Reading an antibody interface with a YopX domain protein

The starting design is an antibody Fv set against a YopX protein domain-containing protein from Thalassavirus, with both variable domains touching a surface of strands and loops. Nothing here comes from the bench: the structures and every change in binding are a model's predictions.

Target: MKNFECVITSTQPDKYGNVITKEALEKFVGQSKHVYNSFDFSKPPVGMVQHTEIKGDMLIGRGTICDEFLEINDAFFVAPSFLIIKEGEENGHSVYEELEVMDYGLVLDHSDECATPIKEIK

Starting design: VH: EVQLVQSGAEVKKPGASVKVSCKASGFTITSDYIHWVRQRPGQGLEWIGWIYAKRGRTMFDPKFQGKARITVDASISTAYLELSRLRSDDTAVYYCSRSLSNYWGQGTLVTVSS VL: AVVMTQTPLSLPVTLGQPASISCKSSQSLPVYGGGIKLNWFQQRPGQSPKRLIYLVSRRASGVPDRFSGSGSGTDFTLKISRVEAEDLGVYYCWQGQNDPVTFGQGTKLEIK

Structure prediction before any mutation:
Amino acid sequence: MKNFECVITSTQPDKYGNVITKEALEKFVGQSKHVYNSFDFSKPPVGMVQHTEIKGDMLIGRGTICDEFLEINDAFFVAPSFLIIKEGEENGHSVYEELEVMDYGLVLDHSDECATPIKEIK
Amino acid sequence: EVQLVQSGAEVKKPGASVKVSCKASGFTITSDYIHWVRQRPGQGLEWIGWIYAKRGRTMFDPKFQGKARITVDASISTAYLELSRLRSDDTAVYYCSRSLSNYWGQGTLVTVSS
Amino acid sequence: AVVMTQTPLSLPVTLGQPASISCKSSQSLPVYGGGIKLNWFQQRPGQSPKRLIYLVSRRASGVPDRFSGSGSGTDFTLKISRVEAEDLGVYYCWQGQNDPVTFGQGTKLEIK
């Protein structure tokens, strides 16, 4: 297990016009959740997001991940899993106004271009 | 009101290039993804790629890499698809779309014939 | 790339009857964010594609409730409870889970 940091997601539109409001994104702050490879919840988690904070429009995550996922630079992203509690539509965007936080997934593709790959930290 | 208005039909010879425009109104073109999709006669939809101009990012289906170029001119709220070295099987209707949502351009027929 | 396979490619129907279209992905599409990024377009003759269903089962704005989507893993379904004349056209499933975006071949919904 090694320590990682990344941008998990943001309030910017994703590739398909979905927007998480800042209020909804704040539900991720102060929660520790497991990371599952490819969102496969039938297998053991591969890590944990242990600390979250919002900087500007971005949700920053820090935690621990299995060493093998840090061996290939800039390959893996941490993406959120959530239930949509309240959803609207605004200017052609699906707007997620209220969420229930579930767990995280380790993925090769992230729908939000503001997300950054996991990087090892001390 | 969100709208995407594309340039008119084009007739080109094999080996030429074409540049299709997609003018956006009702949203800031640089703060969303603009996708390009084509439809060859009697065939289904083919994804070409997207541009996210806010971060200077593009992505293409591998079969269009090096053939297609997607750009945005923010000053006139317009996205462009440029195709080079046209062949007859590039004959298709070309669409722009905001995030593959409900907002699509009307399509631009590009015909490639000798 | 994820291959999307639709069946049938042509679906003759009688107006007022139900219709069902299958879409299979070449690899599992797990839950991602708020759901699985499996979508359906409707394309009427001579028109641009329109968003019909997103996140497997959510209807886009203005889509009648006779349309429903379901599925998980590799198997997804679009259903129309009672086909109306305005529903005739081509239906495409597509995935936005992995780049590149990939479409199914399309299913033409037609009379008879």

Numbering runs sequentially along each chain, not by an antibody scheme. Binder residues carry VH or VL, and all others belong to the target.

Tyr16 sits between the domains, contacted by VH His35 and Ser99 and VL Trp94 and Val101. VH Tyr33, Trp50 and Arg57 gather around Glu113, while CDR-H3 reaches Asn91 through His93. VL Tyr32 lies against Phe39, Ala79 and Val107, and the CDR-L2 region faces Glu87. Each step mutates the current lead, initially this design, and is compared with it.

What does VL P30L do in CDR-L1? Predicted affinity is much lower. The proline only grazes Ser38 and Phe39, yet with leucine the complex cannot be placed reliably. The rigid ring may shape the loop carrying VL Tyr32.

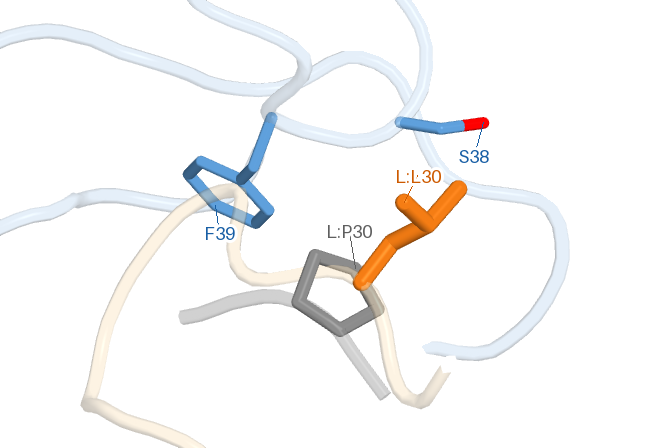
VL P30L near Ser38 and Phe39, with the variant laid onto the earlier pose, the old side chain gray, the new one orange and target residues blue. Here and below, any dashes link polar atoms that lie close in one sampled model; the text follows the consensus of the predictions, so the two can differ.

How about VL R58L in CDR-L2? It lowers predicted affinity. Arginine rests against Ile84 and forms a salt bridge with Glu87, whereas leucine merely brushes Glu87. A long, positive side chain seems suited to serving both neighbors.

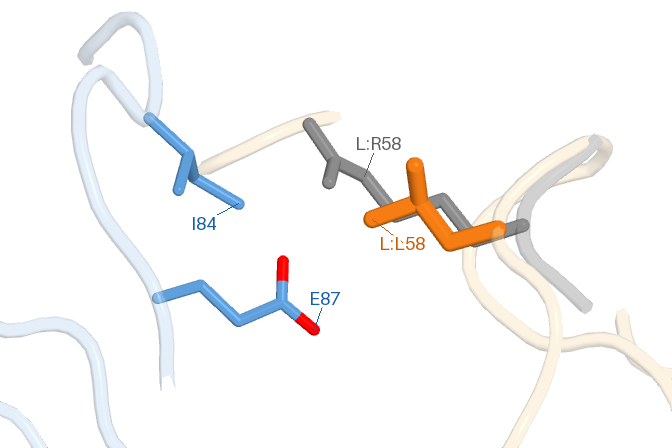
VL R58L with Ile84 and Glu87.

What follows from VL G96L in CDR-L3? Predicted affinity is lower. The backbone hydrogen bond to Tyr16 survives and leucine adds packing there, but VL Trp94 loses its own contact with that ring. The new bulk probably crowds an occupied site.

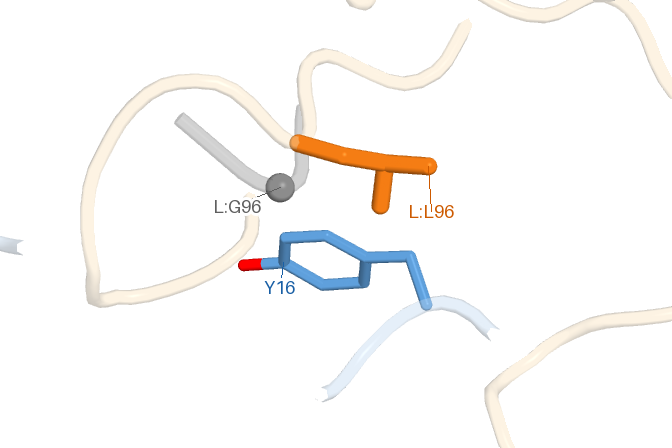
VL G96L beside Tyr16.

And VH R57G in CDR-H2? The result is lower predicted affinity. Arginine pairs with Glu113, while glycine makes no lasting contact, so the lost salt bridge is the likely cost.

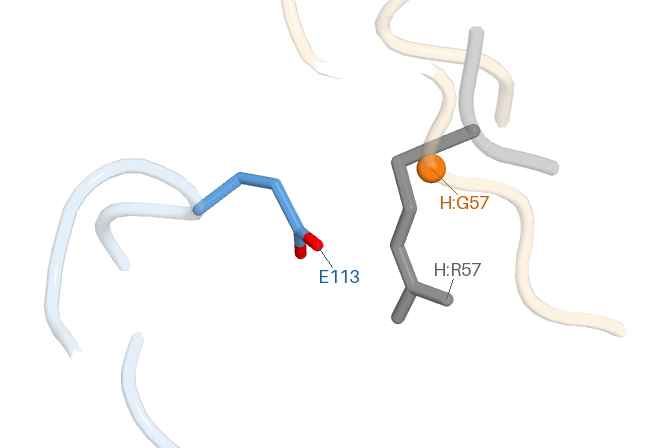
VH R57G with Glu113.

Where does VH R98Q, at the base of CDR-H3, take us? Predicted affinity is higher, and this becomes the current lead. Glutamine keeps the hydrogen bond to the Asn91 backbone but gives up arginine's bonding and packing with His93. VL Lys37 gains a hydrogen bond to Ser111, but it also did so in the two preceding steps, so the contacts do not explain the gain.

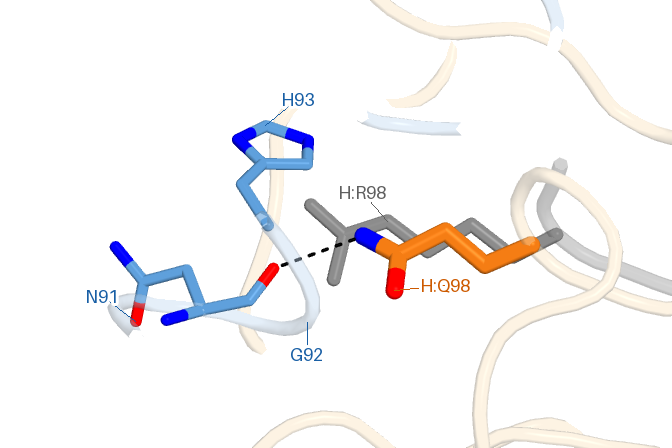
VH R98Q with Asn91, Gly92 and His93.

What comes of VL L55I in CDR-L2? Predicted affinity is essentially unchanged, and the current lead stays. Either isomer only skims Ile84 and Tyr96, so moving the branch point has little to act on.

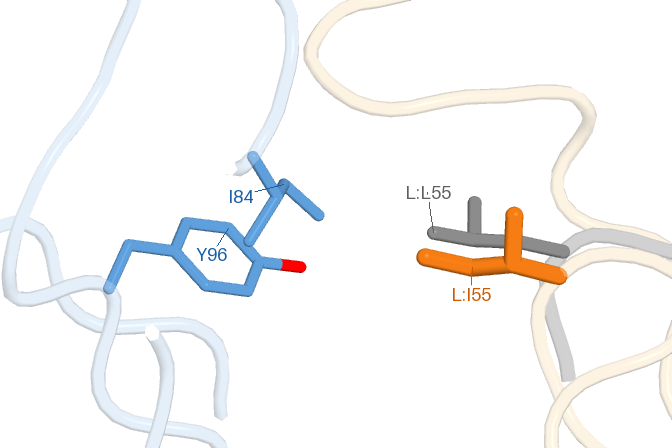
VL L55I near Ile84 and Tyr96.

What about VL Y54K, in the framework beside that loop? It gives higher predicted affinity and is carried forward. Tyrosine's hydrogen bond to Glu87 becomes a salt bridge, and lysine also hydrogen-bonds to Ser94. Elsewhere, VH Tyr52 gains contact with Cys114. As with VL Arg58, positive charge appears to suit Glu87.

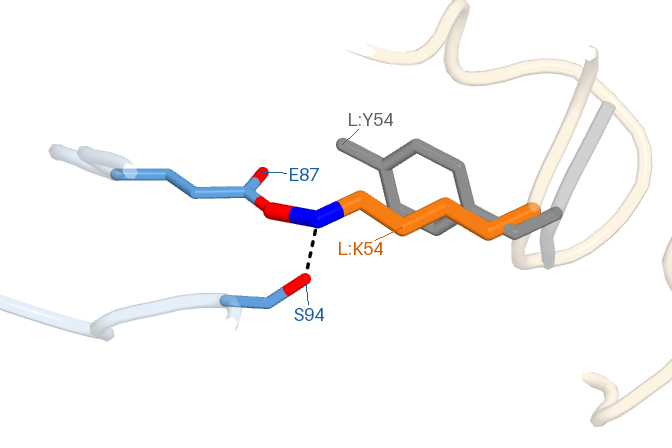
VL Y54K with Glu87 and Ser94.

How do VH S99G and VL G33P fare together? Predicted affinity comes out lower. In CDR-H3, serine's packing on Tyr16 fades to a light touch, though VH Leu100 now meets the ring. In CDR-L1, proline leans on Pro80, but the backbone hydrogen bond with Phe82 disappears, consistent with proline having no amide hydrogen. Either mutation could be responsible.

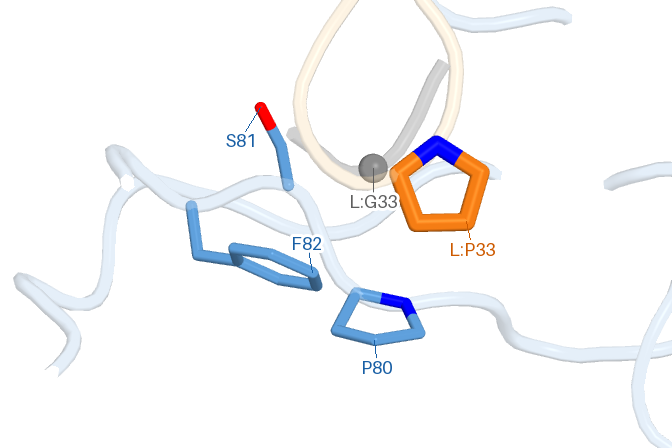
VL G33P with Pro80, Ser81 and Phe82.

What happens with VL G34D and VL D99S, in CDR-L1 and CDR-L3? Predicted affinity is far lower. Where glycine hardly reached the target, aspartate presses on Phe82 and Tyr96 and hydrogen-bonds to the latter. Serine removes a like charge near Asp109, but loses the backbone hydrogen bond there and the salt bridge to Lys15. Those losses, or a charge placed against aromatic rings, may be the cost; this step cannot separate them.

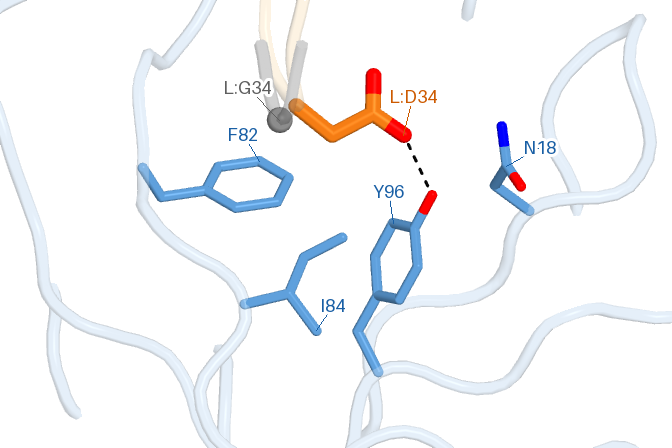
VL G34D with Asn18, Phe82, Ile84 and Tyr96.

What does VL L55I do now that VL Lys54 is its neighbor? Predicted affinity holds about level, so leucine stays. Leucine brushes Ile84 and Tyr96, isoleucine only Ile84, and such faint contact seems to count for little.

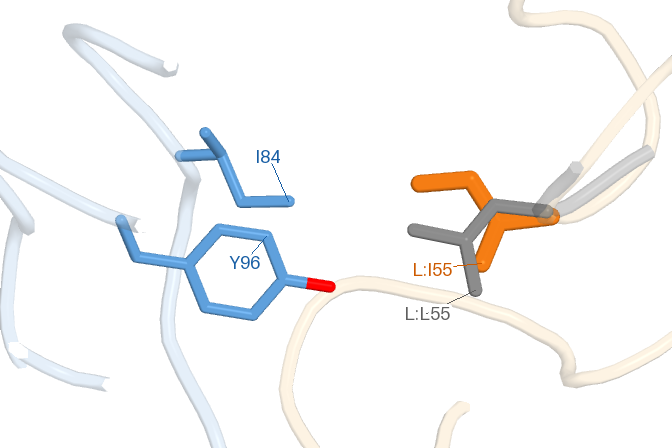
VL L55I alongside Ile84 and Tyr96.

How does the pair VH S101T and VL Q97R, one in each CDR3, turn out? Predicted affinity is higher, and both join the current lead. Threonine lies against Gly92 as serine did. Arginine hydrogen-bonds to the backbone of Asp109, which glutamine scarcely reached. VL Tyr32 trades its own bond to that backbone for one to His110 and settles against Ser111, while VL Lys37 lets go of Ser111. Arginine plausibly suits this acidic loop, but neither mutation is tested alone.

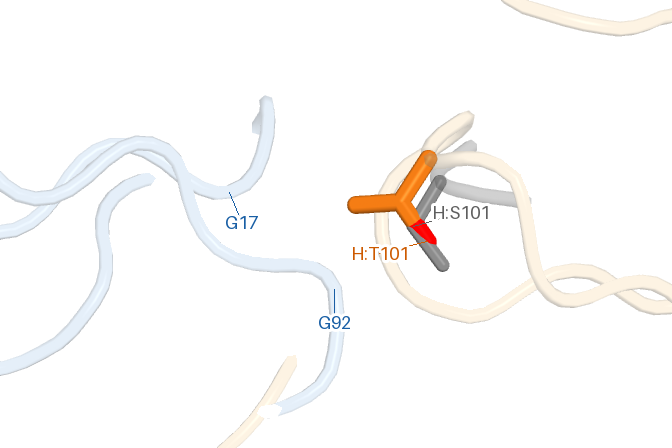
VH S101T with Gly17 and Gly92.

What is the effect of VL K37R in CDR-L1? Predicted affinity stays about the same, and lysine is retained. By now lysine just grazes Asn18, while arginine makes a salt bridge with Asp14 and a hydrogen bond to Ser111. The unchanged outcome is not explained by these added contacts.

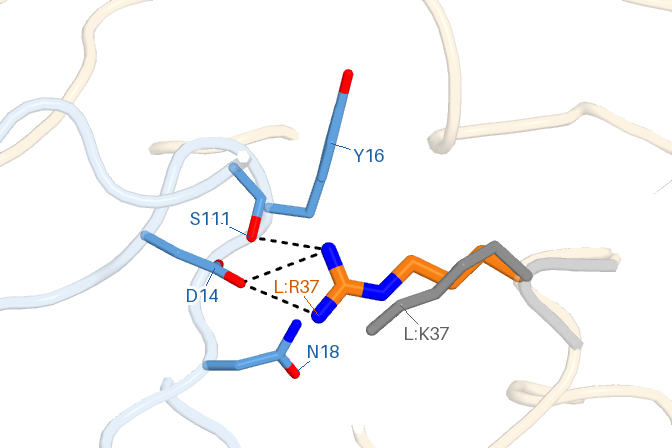
VL K37R with Asp14, Tyr16, Asn18 and Ser111.

And VH Y33S with VL Y32V, one in each CDR1? They leave predicted affinity much lower. The VH tyrosine covers Asp14, Lys15 and Glu113 and bonds to the Glu113 backbone; serine holds none of this. Valine keeps Phe39 but loses the VL tyrosine's contacts with Ala79, Val107, His110 and Ser111. The pose shifts, and VL Arg51 and Arg97 lose their bonds to the target backbone. The rings probably help seat the antibody, though their separate shares are unknown.

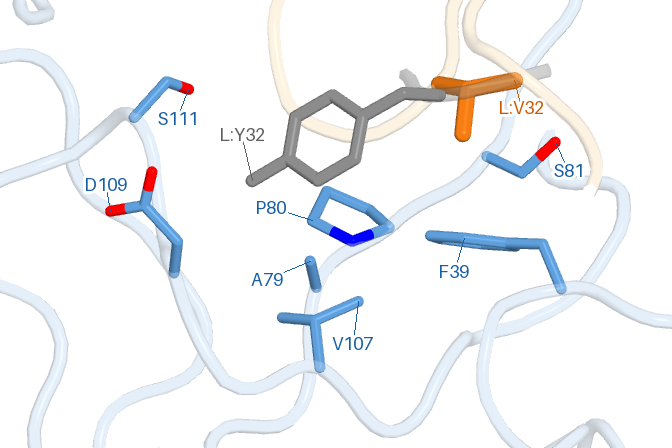
VL Y32V with Phe39, Ala79, Val107, Asp109 and Ser111 among the surrounding target residues.

What does VL L55Q bring to CDR-L2? Predicted affinity hardly moves, and the current lead stands. Glutamine skims Ile84 and Tyr96 just as leucine does, suggesting that this edge position accepts polar and nonpolar groups alike.

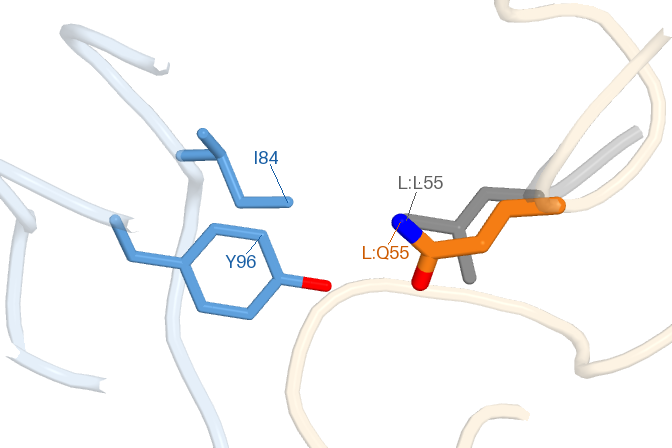
VL L55Q near Ile84 and Tyr96.

How does VH S99F play out in CDR-H3? Predicted affinity is lower. Serine contacts Tyr16, and phenylalanine extends to Pro13, Gly17 and His93 as well. However, VH Tyr33 loses its bond to the Glu113 backbone, and VH Thr101 and Tyr103 lose contact with Gly92 and Asn91, respectively. The ring seems to make room at its neighbors' expense.

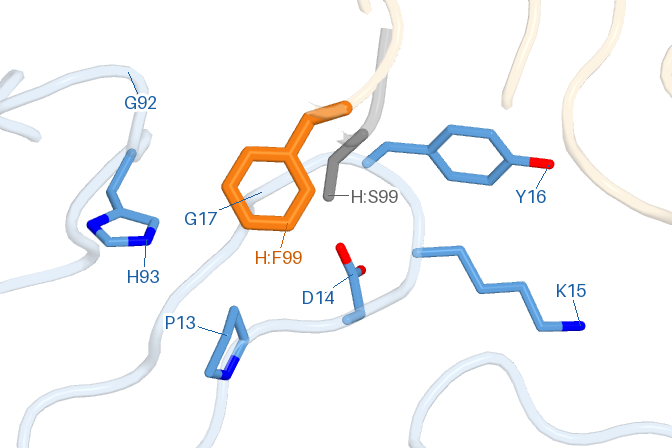
VH S99F with Pro13, Tyr16, Gly17 and His93 among the surrounding target residues.

The best design overall carries VH R98Q and S101T with VL Y54K and Q97R. Its predicted affinity is much higher than the starting design's, and its interface is modelled with confidence.

Final design: VH: EVQLVQSGAEVKKPGASVKVSCKASGFTITSDYIHWVRQRPGQGLEWIGWIYAKRGRTMFDPKFQGKARITVDASISTAYLELSRLRSDDTAVYYCSQSLTNYWGQGTLVTVSS VL: AVVMTQTPLSLPVTLGQPASISCKSSQSLPVYGGGIKLNWFQQRPGQSPKRLIKLVSRRASGVPDRFSGSGSGTDFTLKISRVEAEDLGVYYCWQGRNDPVTFGQGTKLEIK

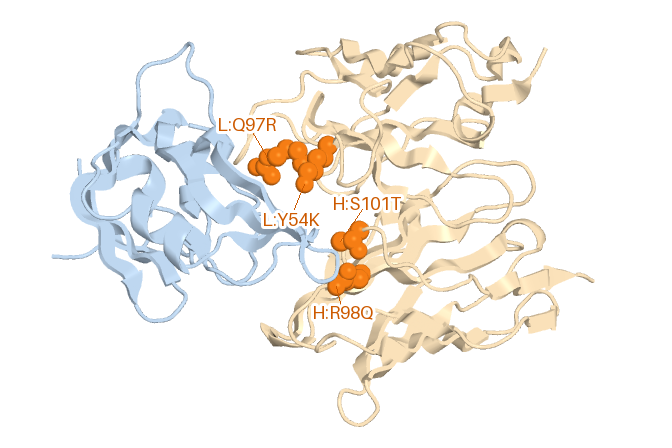
The whole final complex, with the target pale blue, the binder pale orange and side chains that differ from the start as orange spheres.

So what does this target want? The predictions favor positive side chains at its acidic spots: VL Lys54 and Arg58 at Glu87, and VH Arg57 at Glu113. They favor glutamine over arginine at VH 98, beside Asn91. On evidence from paired mutations only, they also favor VL Arg97 near Asp109 with VH Thr101, keeping the tyrosines at VH 33 and VL 32, and retaining VL Asp99 opposite Lys15.

Around Tyr16, already enclosed by VH His35 and VL Trp94, they favor serine at VH 99 and glycine at VL 96 over added bulk. In CDR-L1 they favor leaving VL Pro30 alone and, less certainly, the glycines at VL 33 and 34, while VL 55 tolerates the substitutions tried. The move to avoid is adding contacts at one position that displace those its neighbors already make.